Designing a nanobody against a Ciona AD domain protein

An aspartate sits among mostly hydrophobic neighbours on the target, an AD domain-containing protein from Ciona, where the starting nanobody is modelled to land. All structures and binding effects here are predicted by computer, not measured in a laboratory.

Target sequence: KEWVGYSVNEILKLLNTKVEIVLKNGKKVTGSVYTIDPVTHTIVVYQDQKISTIFGHSVKSVEVLIESTQQMREKLDKLLEKNEKLFDHEYLRSRKLELEKWFVKNRIPIEISDDKLCVADVVTILPPYDVDSCHASNEIILSRIQKLISTMPQ

Starting nanobody: QVQLVESGGGSVQAGGSLRLSCAASGTTYRIKVIGWFRQAPGKEREGVAALNKFFGTTYYADSVKGRFTVSLDNAKNTVYLQMNSLKPEDTALYYCAAGKRPNPLLLGPEYYDYWGQGTQVTVSA

Co-folded model of the target and the binder:
């Protein structure tokens, strides 16, 4: 059965599974299925923090290696969300402004240089300006700033 | 986190056209699919058209193929539904919906996370 002949219901069963995709040129791609376009049968897989898009007409076969789990779905959603935040200019600008206001409200000195927030003279916060984007050599101060960021109202 | 506001509904005679708009705001980077749904009085909500932002592809219910076109203006975060050759059977409350994850069943309402309040379309004979 040709890949492009798969029905919507058949391709739904592949979501969030780990698959091996054999291409018509003999190459193989392994990854966790994030989504499939039912119109073109283009497959999007995620492996080793990389997204691979395989056009449907290039696919010879698809084999399930590991069945779908809710944990796999959640892992894929988190990885893709983080990647997309880094390229959303409006999100980054808004987030940076929220942090500036938050640190000012909490009477913590900040300096701004390009895309960096330098906080309490020792912590640097980089895009996408979340808890994991904080860098400092002083672990105690780093932890305190990270905790303060995590308590920020949404 | 995402707000959807529909507009452009109204009354039109059979054979006429309308263009619906769905303006998205909030954390719009989370939106991967946008769909249009409709619900006539006494009937269940049904999928009409969808746009997969990830692939740039569109999907239509058989009842509207060739008459309706969905499109996206990325700069305005606005999705349009151009409805041509309208029939009395198209009379319904039309909803815009958005999903966080692309899914092959683009007309299935269970895969949409955010919903607008709806805009009324009335097609008279």
């Amino acid at each position: 059965k040709e890949w492009v002949g798969y029905s919507v219901n058949e391709i739904l069963k592949l979501l969030n599974t780990k698959v091996e995709i054999v291409l018509k040129n003999g190459k193989k791609v392994t990854g966790s299925v994030y989504t499939i376009d039912p119109v073109t049968h283009t497959i999007v897989v995620y492996q080793d923090q990389k997204i691979s898009t395989i056009f449907g007409h290039s696919v010879k076969s698809v084999e399930v290696l590991i069945e779908s789990t809710q944990q796999m779905r959640e892992k894929l959603d988190k990885l893709l969300e983080k990647n997309e935040k880094l390229f959303d200019h409006e999100y980054l600008r808004s987030r940076k402004l929220e942090l500036e206001k938050w640190f000012v409200k909490n009477r913590i000195p900040i300096e701004i240089s390009d895309d960096k927030l330098c906080v309490a003279d020792v912590v640097t916060i980089l895009p996408p300006y979340d808890v994991d984007s904080c860098h400092a050599s002083n672990e105690i101060i780093l932890s305190r700033i990270q905790k303060l960021i995590s308590t920020m109202p949404q | 986190q995402v707000q959807l506001v529909e507009s452009g509904g109204g009354s039109v005679q059979a054979g006429g056209s309308l263009r619906l708009s769905c303006a998205a705001s909030g954390t719009t980077y989370r939106i991967k699919v946008i769909g249009w749904f409709r619900q006539a009085p006494g009937k269940e909500r049904e999928g009409v058209a969808a746009l997969n932002k990830f692939f740039g592809t569109t999907y239509y219910a058989d009842s509207v193929k060739g008459r309706f076109t969905v499109s996206l203006d990325n700069a305005k975060n606005t999705v349009y539904l151009q409805m041509n050759s309208l029939k009395p059977e198209d009379t319904a409350l039309y909803y815009c919906a958005a999903g966080k994850r692309p899914n092959p069943l683009l007309l299935g309402p269970e895969y949409y996370d955010y919903w607008g309040q709806g805009t009324q379309v009335t097609v008279s004979a």

Residues are numbered sequentially along each chain, not by an antibody scheme. Mutations are always in the binder, and each variant is built on and compared with the working design, the best so far.

Problem. In the binder, K32 forms a salt bridge with target E84, P104 packs against target I11, L12, L15 and P38, and L105 against target V8 and L12. Is K32G+P104G+L105D predicted to bind worse than the starting design?

Solution. Yes, far worse, with no reliable pose. Two glycines remove side chains from the interface and aspartate brings charge to a hydrophobic patch, so any of the three could be responsible.

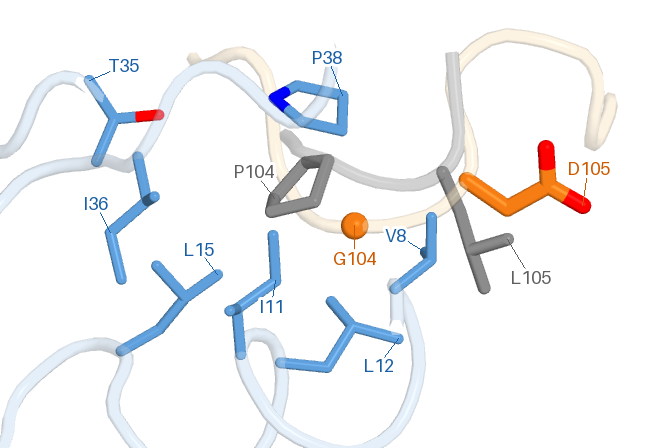
P104G+L105D near target V8, I11, L12 and L15, with old side chains gray, new ones orange and target residues blue. Here and below, any dashes link polar atoms that lie close in one sampled model; the text follows the consensus of the predictions, so the two can differ.

Problem. Binder Y111, in CDR3, only grazes target L12. Is Y111P worth making?

Solution. Not for binding; essentially no change is expected. Proline makes no lasting contact, and the tyrosine probably contributed little. The working design stays.

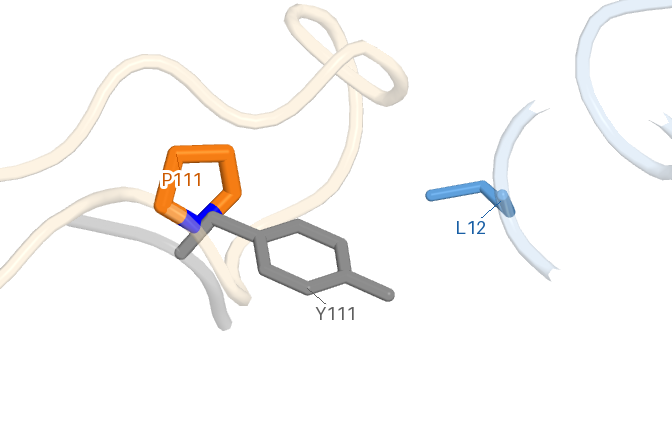
Y111P beside target L12.

Problem. Binder F54 rests on target Y34, T35 and V44, T57 hydrogen-bonds to target D37, and P104 sits against target I11, L12, L15 and P38. Does F54V+T57R+P104I bind less or more avidly?

Solution. Less avidly, by prediction, and its placement is uncertain. Arginine could in principle pair with the aspartate, but the combination also loses an aromatic ring and a backbone-restraining proline. These effects cannot be separated.

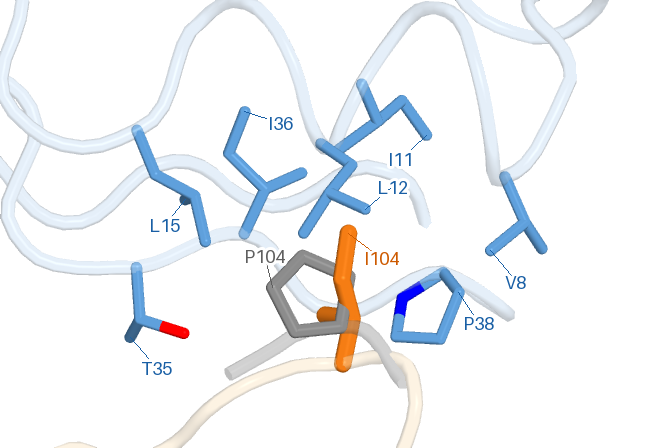
P104I near target I11, L12, L15 and P38.

Problem. What happens to binding with P104F alone, at that same CDR3 contact with target I11, L12, L15 and P38?

Solution. Binding probably deteriorates sharply, and no dependable pose emerges. Hydrophobicity is evidently not enough: the site may need proline's compact shape, its restraint on the loop, or both.

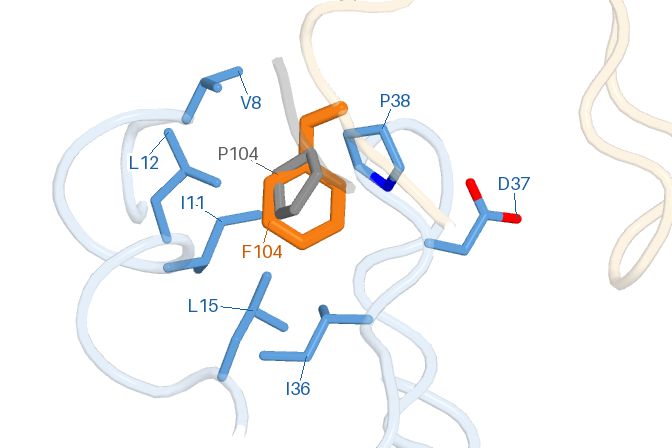
P104F near target I11, L12, L15 and P38.

Problem. Binder Y29 lies against target K85, D88 and Y91, and F55 covers target T35, I36, D37, T42 and V44. Binder R101 touches target N16 and Y34 and pairs with D77, close to the like charge of R73. Is binding lower or higher after Y29N+F55P+R101S?

Solution. It is predicted to be much lower, with no trustworthy pose. Three large contacting side chains shrink together, so none can be singled out.

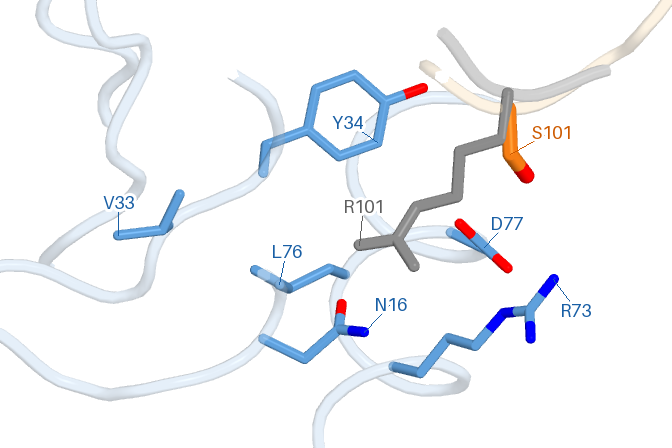
R101S near target N16, Y34, R73 and D77.

Problem. Binder P102 packs against target Y34 and T35, with a backbone hydrogen bond to T35. Is P102L predicted to bind worse than the working design?

Solution. No, better. Leucine keeps those contacts and also reaches target F87, as binder K32 and F54 now do. Binder Y59 gains target V39, while Y29 leaves target K85 and Y91 and R30 loses its salt bridge to target E81. The longer side chain plausibly helps gather a hydrophobic cluster around the target's F87. This becomes the working design.

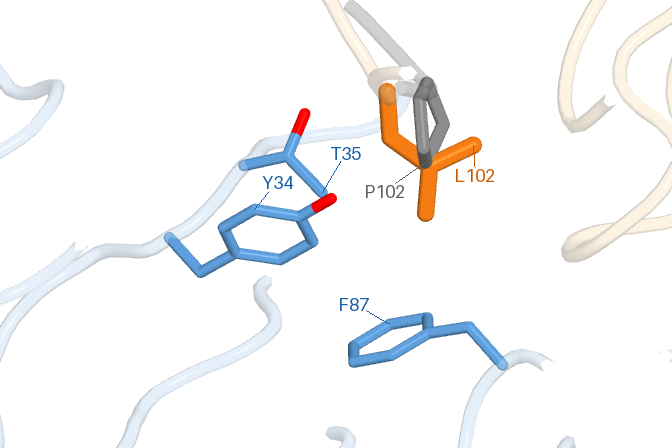
P102L with target Y34, T35 and F87.

Problem. Binder F54 now touches target F87 and P127, L102 touches target Y34, T35 and F87, and P104 touches target I11, L12 and L15. Is F54L+L102M+P104F worth making?

Solution. Probably not; predicted binding falls steeply and the pose is unresolved. P104F was very costly alone and may suffice to explain this, leaving the other two mutations unjudged.

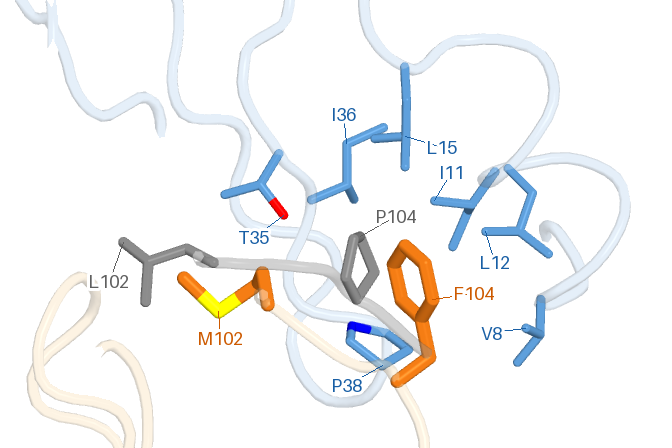
P104F+L102M near target I11, L12, L15 and T35.

Problem. Binder T57, in CDR2, hydrogen-bonds to target D37 and packs against D37 and V39. Does T57S bind less or more avidly?

Solution. Far less avidly, according to the prediction. Serine keeps the hydrogen bond but loses the packing, and binder L106 leaves target P38. New hydrogen bonds from binder Y59 to target D37 and binder R101 to target N16 do not compensate. Threonine's methyl group probably helps seat the loop.

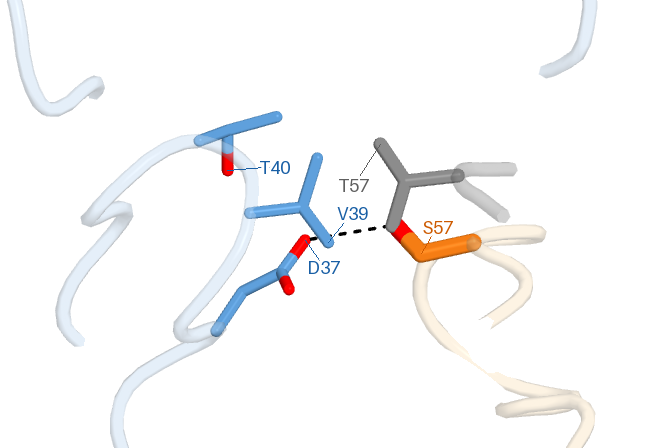
T57S with target D37, V39 and T40.

Problem. Binder N52 has no persistent contact, L102 meets target Y34, T35 and F87, and N103 brushes target L12, L15 and T35. What happens to binding with N52S+L102P+N103F?

Solution. Binding probably deteriorates greatly. The pose shifts: F103 packs against target L12 and L15 and some starting contacts return, but binder positions 32, 54 and 102 all lose target F87, and T57 loses its hydrogen bond to target D37. The new packing seems a poor trade for these.

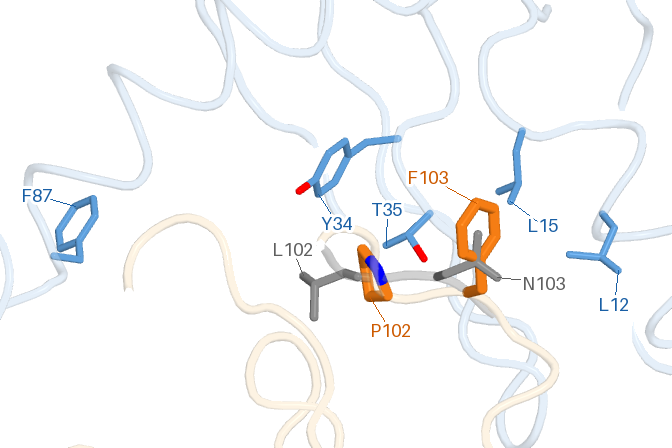
L102P+N103F with target L12, L15, Y34, T35 and F87.

Problem. Binder K53, in CDR2, makes only glancing contact with target D115. Is binding lower or higher after K53R?

Solution. Higher, as modelled. Arginine packs against target H89 and hydrogen-bonds to it. The charge is unchanged, so the gain likely comes from the reach and flat shape of the guanidinium group. K53R joins P102L in the working design.

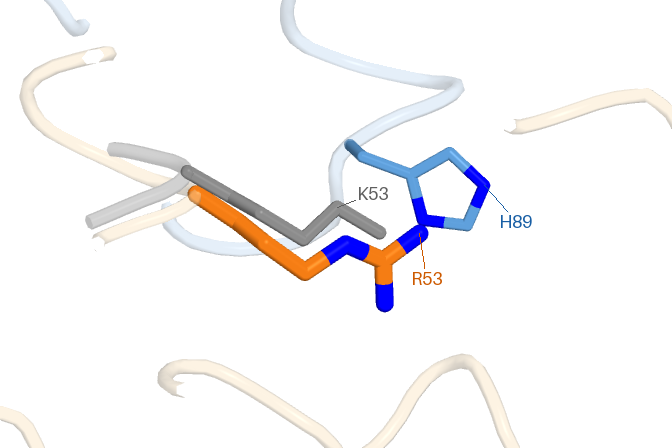
K53R beside target H89.

Problem. Binder F54 sits among target V44, F87, L92 and P127. Is F54Y predicted to bind worse than the working design?

Solution. Yes, worse. Tyrosine keeps the last three contacts and hydrogen-bonds to the backbone of target P127, but loses V44. In this setting, the new bond may not repay the cost of accommodating a hydroxyl.

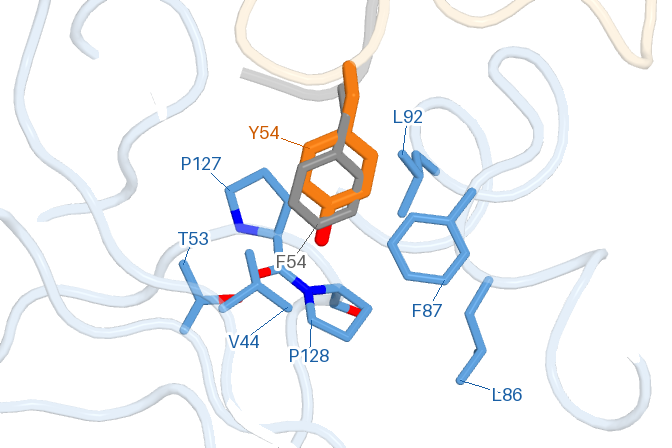
F54Y with target V44, F87, L92 and P127.

Problem. Binder F55 covers target T35, D37, T42 and V44, Y59 touches target V39, and L102 meets target Y34, T35 and F87. Is F55N+Y59M+L102Y worth making?

Solution. Probably not; a large loss is predicted, with no convincing pose. Small, polar asparagine may cover the strands poorly, or tyrosine may crowd the leucine's space, but no mutation is isolated.

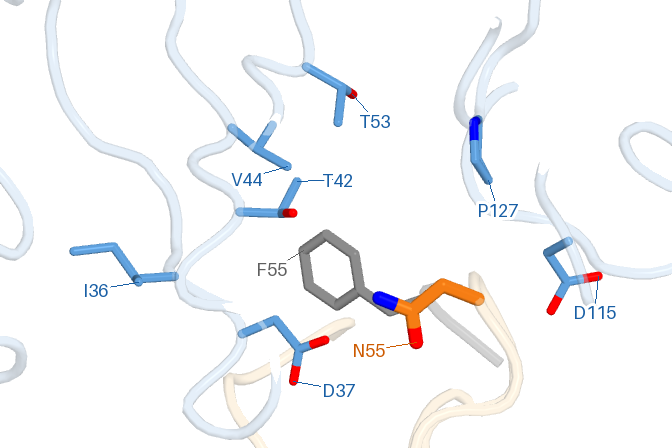
F55N near target D37, T42 and V44.

Problem. Binder K32 packs against target F87, T58 skims target V39, and N103 skims target L12, L15 and T35. Does K32V+T58F+N103F bind less or more avidly?

Solution. Much less avidly, in the model. Valine still touches target F87, neither phenylalanine finds real packing, and binder T57 stops packing against target D37. Binder Y29 gains target D88, while R101 nears the like charge of target R73. These modest changes do not fully explain so large a drop.

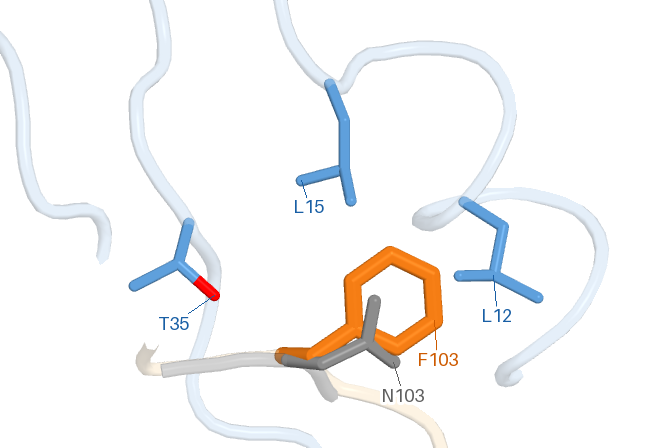
N103F near target L12, L15 and T35.

Problem. With R53 in place, binder T57 still hydrogen-bonds to target D37 and packs against D37 and V39. What happens to binding with T57S now?

Solution. Binding probably deteriorates sharply again. The hydrogen bond survives, but the packing disappears, as does binder L106's contact with target P38. The repeat supports a role for the methyl group.

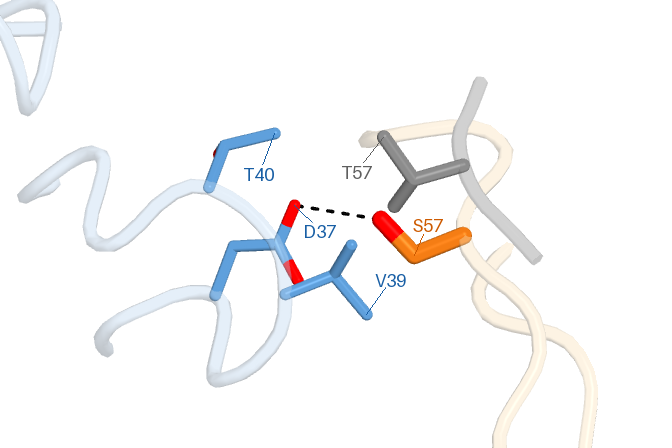
T57S with target D37, V39 and T40.

Problem. Binder R53 engages target H89, F54 sits among target V44, F87, L92 and P127, and L102 meets target Y34, T35 and F87. Is binding lower or higher after R53K+F54L+L102P?

Solution. Lower, by prediction. Lysine loses target H89, proline loses target F87, and L54 keeps only F87. Binder K100 gains a salt bridge to target E81 and R101 gains hydrogen bonds, apparently too little to offset undoing two helpful mutations and shrinking a third side chain.

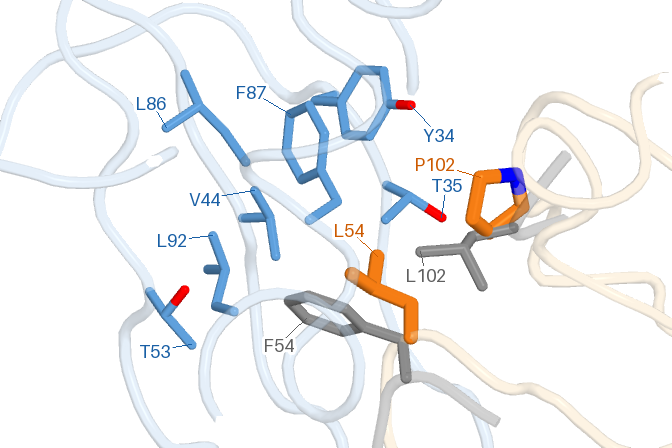
F54L+L102P with target Y34, T35, V44, F87 and L92.

Problem. Binder Y29 lightly touches target D88 and H89, K32 packs against target F87, and F54 against target V44, F87, L92 and P127. Is Y29N+K32M+F54Y predicted to bind worse than the working design?

Solution. No, better. N29 hydrogen-bonds to target D88 and, backbone to backbone, to H89. M32 packs against target F87 and H89, and Y54 against target F87, L92 and P127. Binder R30 gains target E84 and D88, and I31 adds a backbone hydrogen bond to target H89. Because F54Y alone was unfavorable, the gain probably involves CDR1 settling against this target segment, though its two mutations are not separated. All three enter the working design.

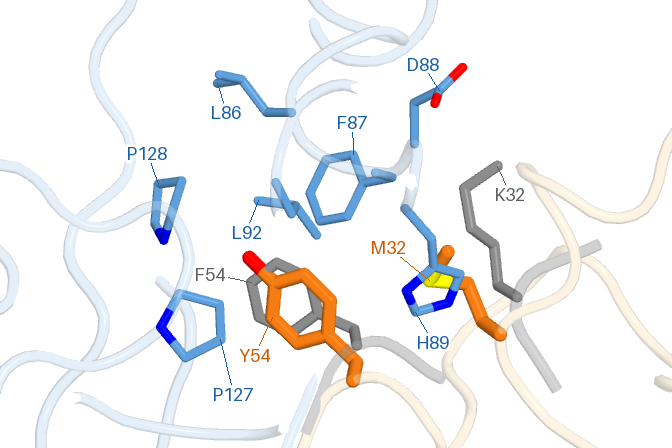
F54Y+K32M with target F87, H89, L92 and P127.

Problem. Binder E110, in CDR3, has no regular contact with the target. Is E110G worth making?

Solution. Not for binding, which is expected to stay about level. Glycine makes no contact either, so this side chain seems dispensable at the interface. The working design stays.

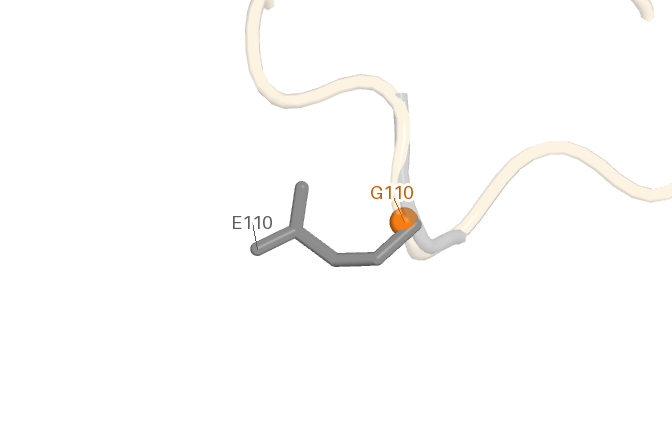
E110G, with no target residue close enough to draw.

Problem. Binder F55 lies across target T35, D37, T42 and V44. Does F55Y bind less or more avidly?

Solution. Less avidly, as computed. Tyrosine hydrogen-bonds to target T53 and reaches P127 but loses T35. Despite further polar contacts elsewhere, the hydroxyl may pull the ring from a better seat.

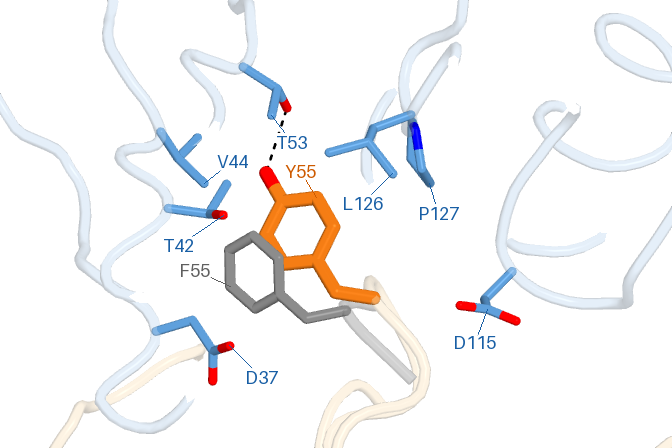
F55Y with target D37, T42, V44, T53 and P127.

The best design overall is Y29N+K32M+K53R+F54Y+P102L. It has a confidently modelled interface and is predicted to bind far better than the start.

Final sequence: QVQLVESGGGSVQAGGSLRLSCAASGTTNRIMVIGWFRQAPGKEREGVAALNRYFGTTYYADSVKGRFTVSLDNAKNTVYLQMNSLKPEDTALYYCAAGKRLNPLLLGPEYYDYWGQGTQVTVSA

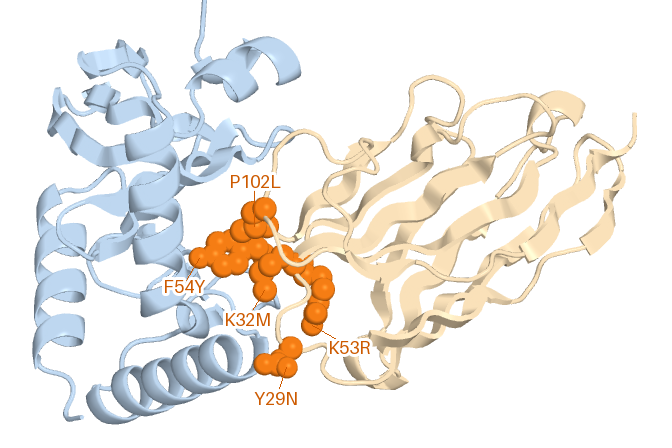
The final complex, with the target pale blue, the binder pale orange and the mutated side chains as orange spheres.

The predictions favor a binder that surrounds target F87 with nonpolar surface: leucine at binder position 102, accompanied by methionine at 32 and an aromatic ring at 54. They favor arginine over lysine at 53, against target H89. CDR1 adds polar contacts, with N29 bonding to target D88, R30 pairing with target E84 and D88, and backbone hydrogen bonds reaching target H89. Tyrosine at 54 is supported only together with N29 and M32.

Around target D37, the predictions favor phenylalanine at binder 55 and threonine at 57, which supplies both a hydrogen bond and packing. Against the target's hydrophobic I11, L12 and L15, they favor proline at binder 104, with L105 and L106 packing nearby. Binder positions 110 and 111 appear tolerant.

The mutations they disfavor individually are P104F, T57S, F55Y and unaccompanied F54Y. On this target, an extra hydrogen bond is not predicted to help when it comes at the expense of close packing.